Tuning a minibinder against a Weissella S8 peptidase

The target is an S8 family peptidase from Weissella, possibly just one domain of it: MSPQKNIHYQPTTLLLPISNNITKIVNIGIIDGGYLPHTLESSHVSKYKDFTGENNITTYNNIHASVIANILEDINPGSRLFLAKAFSENTKIATSKAIIQSIFWLIDNGVSIINISLGQYNDCNGSCALCQEIDAIIYENDVQIFVSAGNRPTKNTSKCITCPGSASNVITVGAYSKNLPLTPDEDINLSSEKTPKKPDIYAQGHLEWKSPHLYEYTPLSGTSFATPIVCGNYSRFV

The starting design is a 67-residue minibinder: MSERYEFLLEFRSKNDNGEEIQIDLVTDDAERAMEFLIRRIKFRREQRRRGETDDDGDFERFLESLR

The binder's first strand runs along target Ile201 and Tyr202, near Tyr176. Its helix lies across target Ile171, Tyr234 and Phe237, with a salt bridge to Asp200. All structures and outcomes here come from prediction, and real binding may differ. Each variant is compared with the parent, the best design up to that point.

What does L9R do? Binder Leu9, in the first strand, rests against target Ile201.

Result: Predicted binding is weaker, and the variant has no reliable pose. A charged side chain is probably a poor partner for the hydrocarbon of target Ile201.

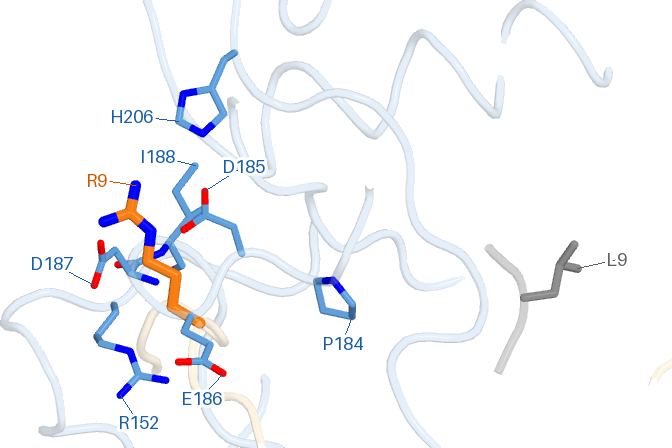
L9R on the parent's pose near target Pro184, Asp185 and Glu186, with the old side chain gray, the new one orange and target residues blue. These views use one predicted model apiece and draw its polar contacts as dashes; only those that persist from model to model count as bonds in the text.

How do L9Q, R40Y and R44M fare together? Binder Leu9 touches target Ile201. In the binder's helix, Arg40 forms the salt bridge to target Asp200, while Arg44 has no consistent partner.

Result: Computed binding goes down, and the placement is uncertain. Losing either a nonpolar contact or a charge pair could be responsible.

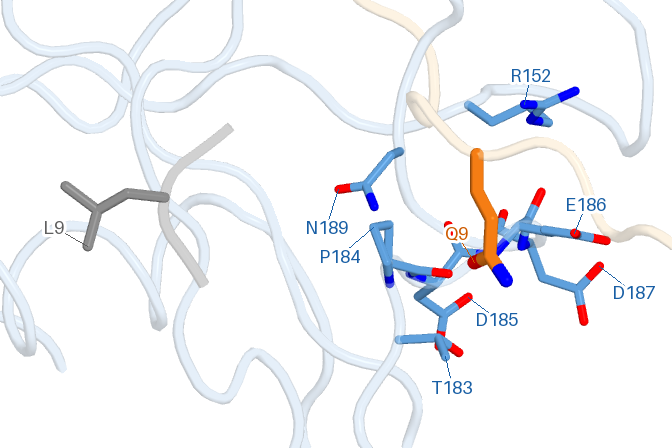
L9Q, overlaid on the parent's pose, with target Pro184, Asp185 and Glu186.

What about Y5D, R12K and R48K? Binder Tyr5, in the opening loop, lies against target Thr13. Binder Arg12, in the first strand, touches target Pro196 and Lys197 and hydrogen bonds to the proline's backbone. The binder's helical Arg48 grazes target Ser168 and Asn169.

Result: The calculation disfavors the trio. With no trustworthy pose, the loss cannot be traced to a particular contact.

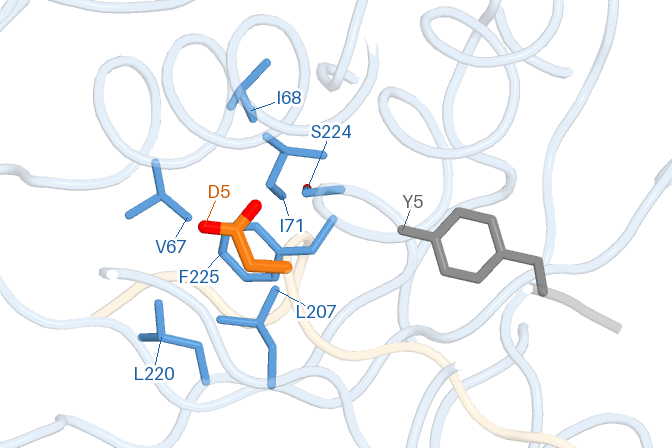
Y5D, overlaid on the parent's pose, with target Val67, Ile68 and Phe225.

And Y5D with R48K, leaving binder Arg12 in place? The same contacts are involved, with target Thr13 for the tyrosine and target Ser168 and Asn169 for Arg48.

Result: Predicted affinity decreases, again without a settled pose. R12K is therefore not needed for a loss on this parent.

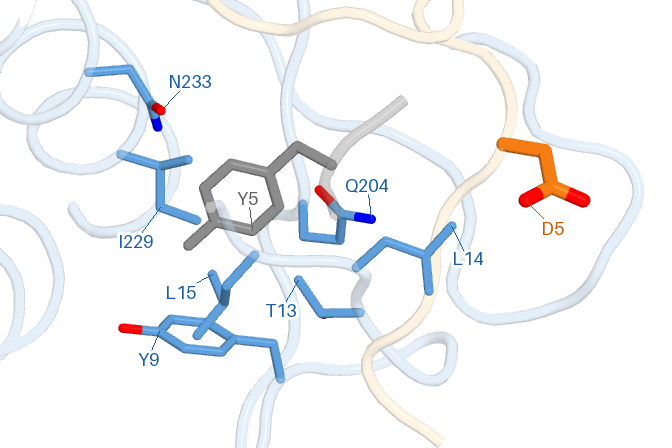
Y5D, overlaid on the parent's pose, with target Thr13, Leu14 and Gln204.

What happens with R4I, L8I and E10K? Binder Arg4, in the opening loop, touches target Leu14. In the strand, binder Leu8 contacts and hydrogen bonds to both target Tyr176 and Tyr202, and binder Glu10 leans on the latter.

Result: Predicted binding is much stronger, and this becomes the parent. Binder Ile4 only brushes target Pro11 and Thr12. Binder Ile8 still touches both tyrosines and pairs with the Tyr202 backbone, while Lys10 adds a backbone hydrogen bond to target Asp200. Binder Phe7 now settles against target Ala203, Ile229 and Val230, though Arg12 loses its hydrogen bond. Isoleucine favors strands and lysine suits an acidic neighborhood, so the strand may be better seated, but no single swap can take the credit.

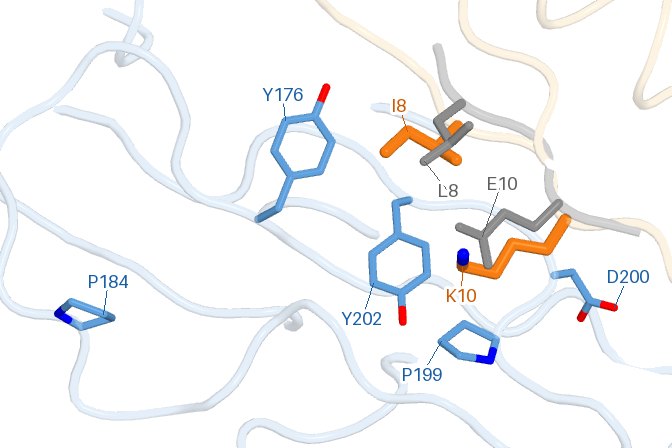
L8I and E10K with target Tyr176, Asp200 and Tyr202.

How does the new parent respond to Y5D and K10E? Binder Tyr5 now touches target Leu14 and Ile229, and binder Lys10 lies on target Tyr202 while pairing with the Asp200 backbone.

Result: Computed binding falls sharply, and no dependable pose emerges. Glutamate might be repelled by target Asp200, although the loss of the tyrosine may also contribute.

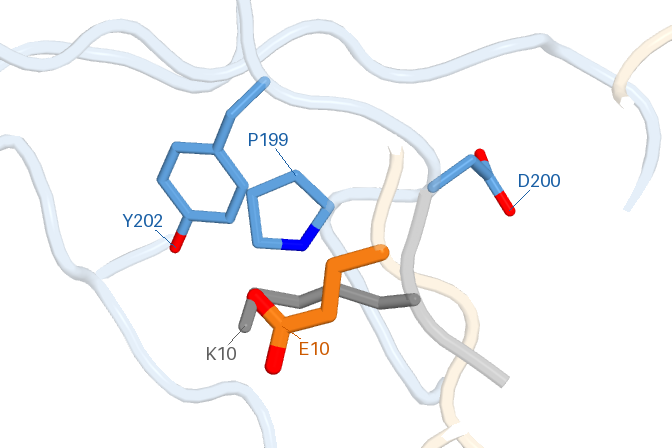
K10E, overlaid on the parent's pose, with target Pro199, Asp200 and Tyr202.

What does I8Y do alone? Binder Ile8 sits against target Tyr176 and Tyr202, sharing a backbone hydrogen bond with the latter.

Result: The swap is disfavored by the calculation. Binder Tyr8 keeps those contacts, reaches target Pro184 and adds a backbone hydrogen bond with Tyr176, while the pose shifts. The contacts do not explain the loss, though the larger ring may nudge the strand out of position.

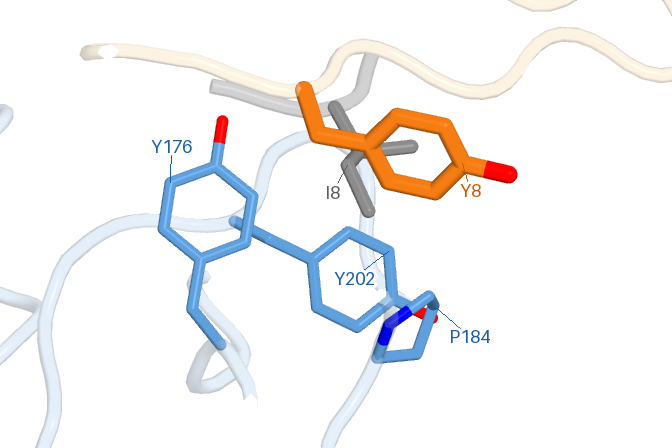
I8Y with target Tyr176, Pro184 and Tyr202.

What about E3N and T27I? Neither binder Glu3, in the opening loop, nor Thr27, in the second strand, touches the target consistently.

Result: Predicted binding is about the same, so the parent stays. Binder Asn3 skims target Leu14, Leu15 and Leu16, binder Tyr5 picks up Leu16, and Ile27 finds no steady partner. Both swaps seem too peripheral to matter much.

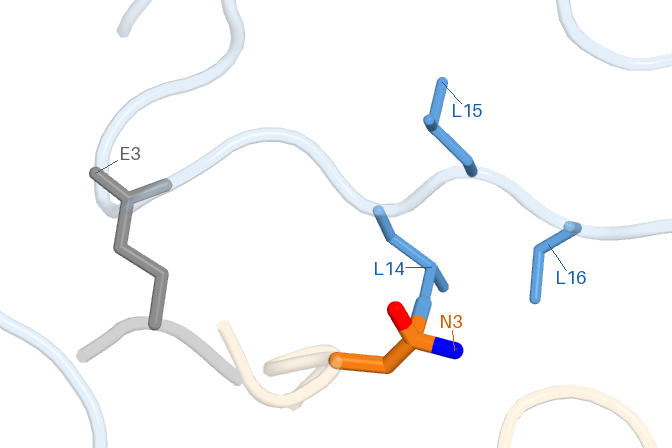
E3N, with the parent laid onto the variant's pose, beside target Leu14, Leu15 and Leu16.

How do F7I and A30R fare? Binder Phe7, in the first strand, nestles among target Ile201, Ala203, Ile229 and Val230. The binder's helical Ala30 lightly touches target Asn233 and Phe237.

Result: Predicted affinity decreases steeply. The binder shifts, leaving Ile7 on target Leu14 and Ile201 and Arg30 on Leu14, and binder Arg40 loses a hydrogen bond to the target Asp200 backbone. Isoleucine may be too short to fill the ring's place, and arginine too large for the alanine's.

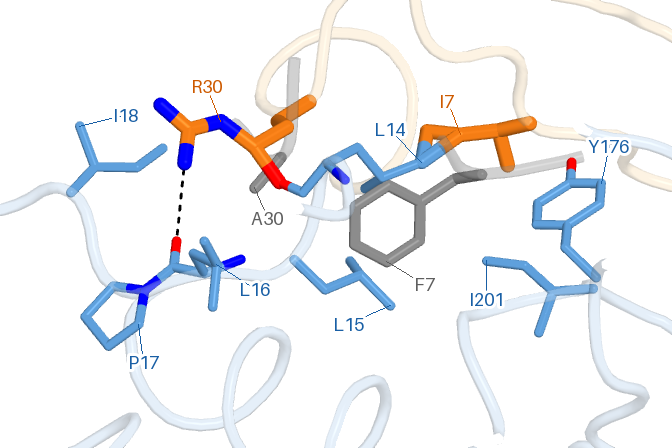
F7I and A30R with target Leu14, Leu16 and Ile201.

What about F7M with R48H? Binder Phe7 occupies that same nonpolar patch, while binder Arg48 now touches target Tyr139 and hydrogen bonds to Asn169.

Result: Computed binding goes down, and the pose moves. Binder Met7 touches target Leu14 and Ile201 and makes a backbone hydrogen bond with Tyr176, but misses Ala203, Ile229 and Val230. Binder His48 keeps only target Tyr139, and Arg40 again loses its hydrogen bond, despite new contacts from Ala30 and Arg45. Both replacements for Phe7 vacate the same patch, which suggests the ring matters, though neither is tested alone.

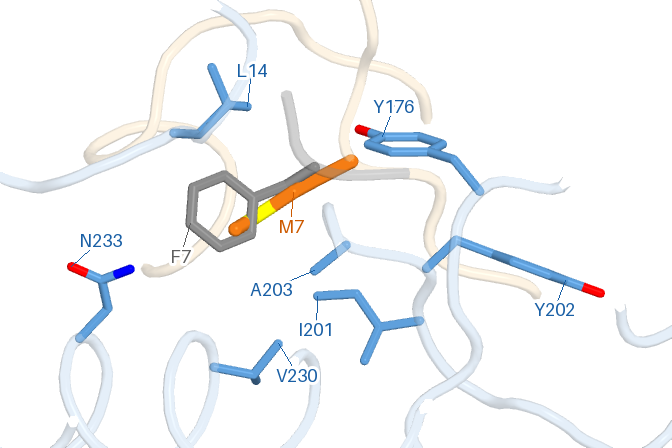
F7M with target Leu14, Tyr176, Ile201 and Val230.

What does I41W do? Binder Ile41, in the helix, fits against target Gln144 and Ile171.

Result: Predicted binding is far weaker, with no convincing placement. Tryptophan is probably too bulky for a spot where the helix lies close to the target.

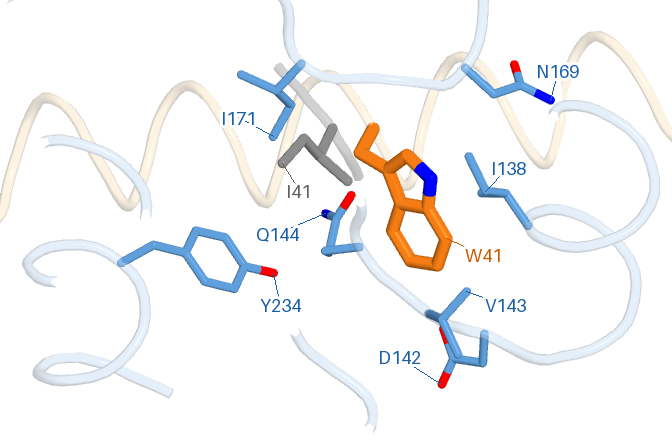
I41W with target Gln144, Ile171 and Tyr234.

How does R48K fare by itself? Binder Arg48 rests on target Tyr139 and hydrogen bonds to Asn169.

Result: The calculation favors it, and it joins the parent. Binder Lys48 keeps the hydrogen bond and lets go of target Tyr139. Elsewhere, binder Lys10 gains a salt bridge to target Asp185, Ile8 loses its packing on target Tyr202, and binder Asp56 approaches the like-charged target Asp200. The slimmer lysine may let the binder settle differently, but these mixed changes give no clear reason.

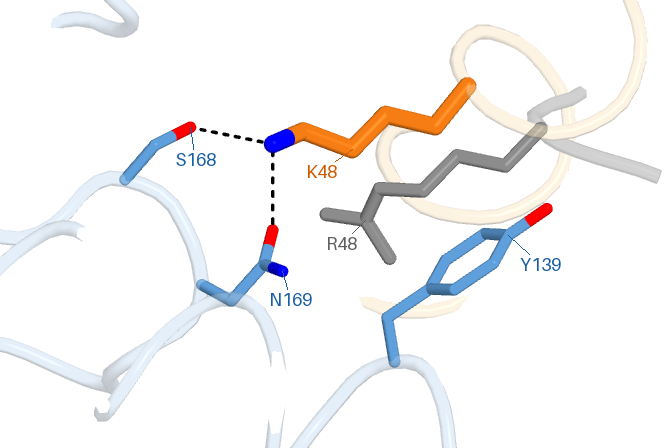
R48K with target Tyr139, Ser168 and Asn169.

What happens with Y5D and D54V? Binder Tyr5 currently touches target Leu16, Gln204 and Ile229. Binder Asp54, in the loop after the helix, grazes target Lys194.

Result: Predicted affinity increases, and both swaps are carried forward. The pose shifts, binder Asp5 only brushes target Gln204, Val54 has no steady partner, and binder Arg44 leaves target Pro196. These contacts do not account for the gain. Y5D also appears in three losing variants, so its effect may depend on context, or D54V may outweigh a cost.

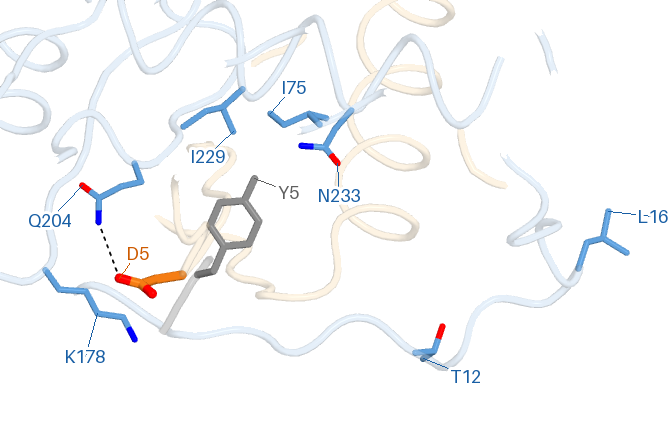
Y5D with target Leu16, Gln204 and Ile229.

What about E3M, M34I and E35A? Binder Glu3 has no regular contact. In the helix, binder Met34 spans target Val230, Asn233, Tyr234 and Phe237, and binder Glu35 grazes target Leu14.

Result: Computed binding is essentially unchanged, and the parent stands. Binder Ile34 keeps all but target Val230, while Met3 and Ala35 have no lasting contacts. The pose shifts, and binder Arg44 loses a hydrogen bond to the target Val170 backbone. Another nonpolar side chain apparently serves at position 34.

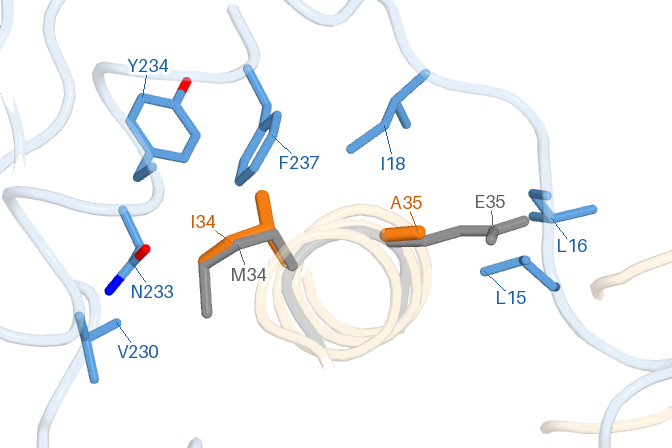
M34I and E35A with target Val230, Asn233, Tyr234 and Phe237.

How do E3L, L9F and Q47V fare? Binder Leu9 touches target Ile201, while neither binder Glu3 nor the helical Gln47 has a steady partner.

Result: Predicted binding is weaker. Binder Phe9 still meets target Ile201, and Leu3 and Val47 stay free. The pose shifts, and binder Met34 loses target Val230. Valine's poor fit to helices is one possible cause.

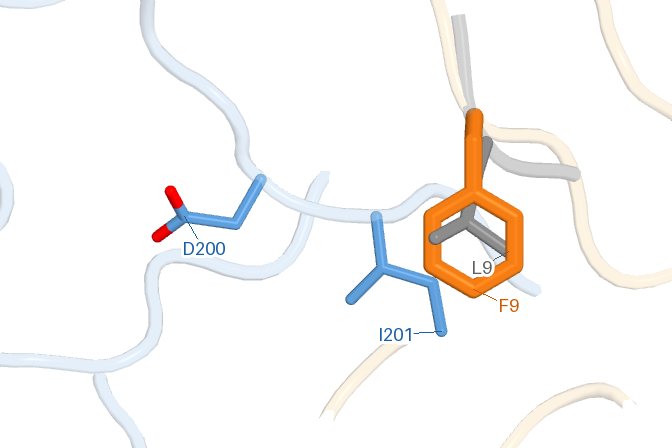
L9F with target Asp200 and Ile201.

What do A30R and I38R do? Along the helix, binder Ala30 sits against target Asn233 and binder Ile38 against target Tyr234.

Result: The pair is strongly disfavored by the calculation and has no reliable pose. Two long, charged side chains probably disrupt this close, largely nonpolar contact. Both variants containing A30R lose heavily, although neither isolates it.

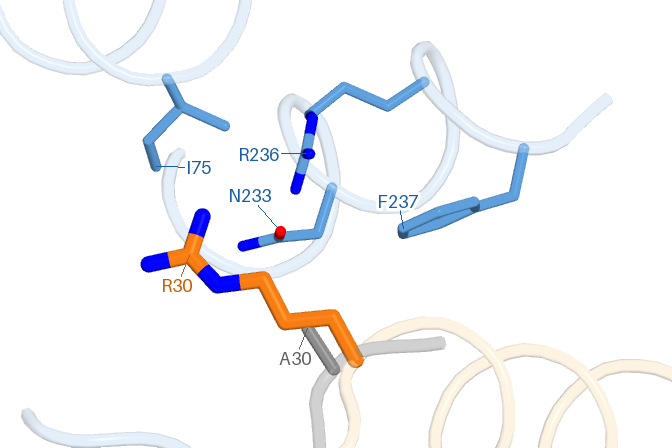
A30R, overlaid on the parent's pose, with target Asn233, Arg236 and Phe237.

What does L9F do without other swaps? Binder Leu9's partner is still target Ile201.

Result: Predicted affinity holds about level, so the parent keeps leucine. Binder Phe9 retains the contact. In the shifted pose, binder Ile41 touches target Asp200, Arg44 touches target Pro196, and Lys48 forms a salt bridge to target Asp135. Position 9 seems to accept either nonpolar residue, so the earlier loss likely involves E3L, Q47V or their combination with L9F.

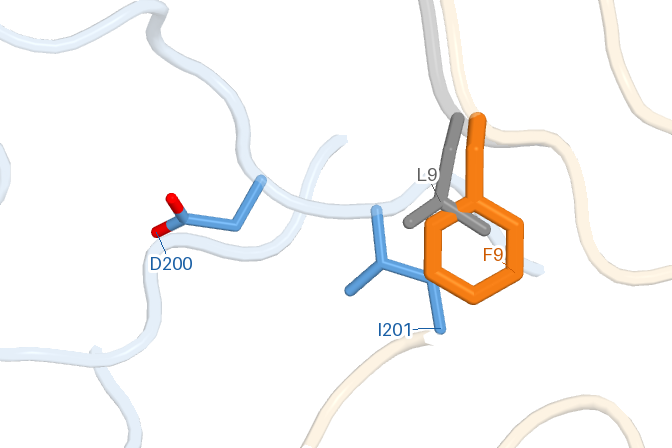
The single swap L9F with target Asp200 and Ile201.

What about E6I? Binder Glu6, just before the first strand, lightly touches target Tyr176, Lys178 and residues 202 to 204.

Result: Computed binding goes down, and the swap is dropped. Binder Ile6 lies on target Tyr176 and makes a backbone hydrogen bond with it, and binder Ile8 regains its packing on target Tyr202. These gains do not explain the decline, but glutamate may offer a useful attraction to target Lys178.

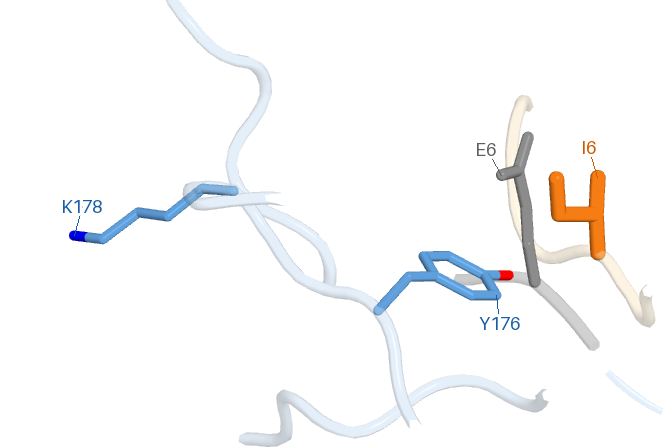
E6I with target Tyr176 and Lys178.

The best design overall carries R4I, Y5D, L8I, E10K, R48K and D54V: MSEIDEFILKFRSKNDNGEEIQIDLVTDDAERAMEFLIRRIKFRREQKRRGETVDDGDFERFLESLR

Its predicted binding is much stronger than the starting design's, and its interface is modelled with confidence. In this model, the binder's second strand also pairs with the target's N-terminal segment, joining binder Asp24 to target Ile7 and binder Val26 to target Tyr9 through their backbones.

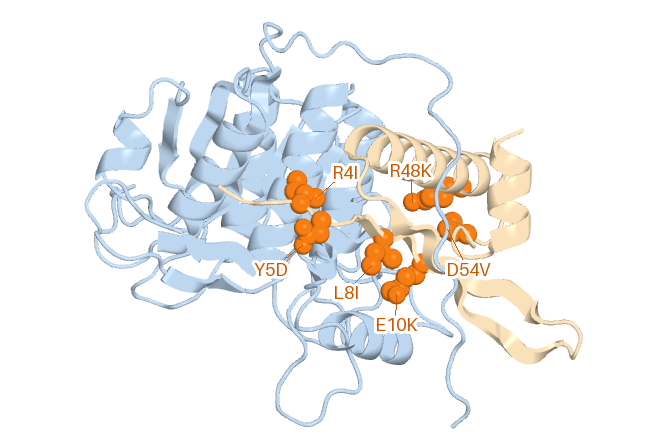
The final complex, with the target pale blue, the binder pale orange and side chains that differ from the start as orange spheres.

For this target, the predictions favor a binder strand paired with target Tyr202. They favor phenylalanine at binder position 7, reaching target Ala203, Ile229 and Val230, isoleucine over tyrosine at 8, and leucine or phenylalanine at 9 against target Ile201. The preferred designs also have glutamate at 6 and lysine at 10.

Along the binder's helix, the favored pattern is a small residue at 30, nonpolar side chains at 34, 37 and 38, and isoleucine at 41, together covering target Ile171, Asn233, Tyr234 and Phe237. Binder Arg40 and Arg44 engage target Asp200, and lysine is preferred at 48 beside target Asn169. The predictions argue against arginine at 9, tryptophan at 41 and, less certainly, arginine at 30 or 38. Extra contacts alone are a poor guide, since several variants gain them without any rise in computed binding.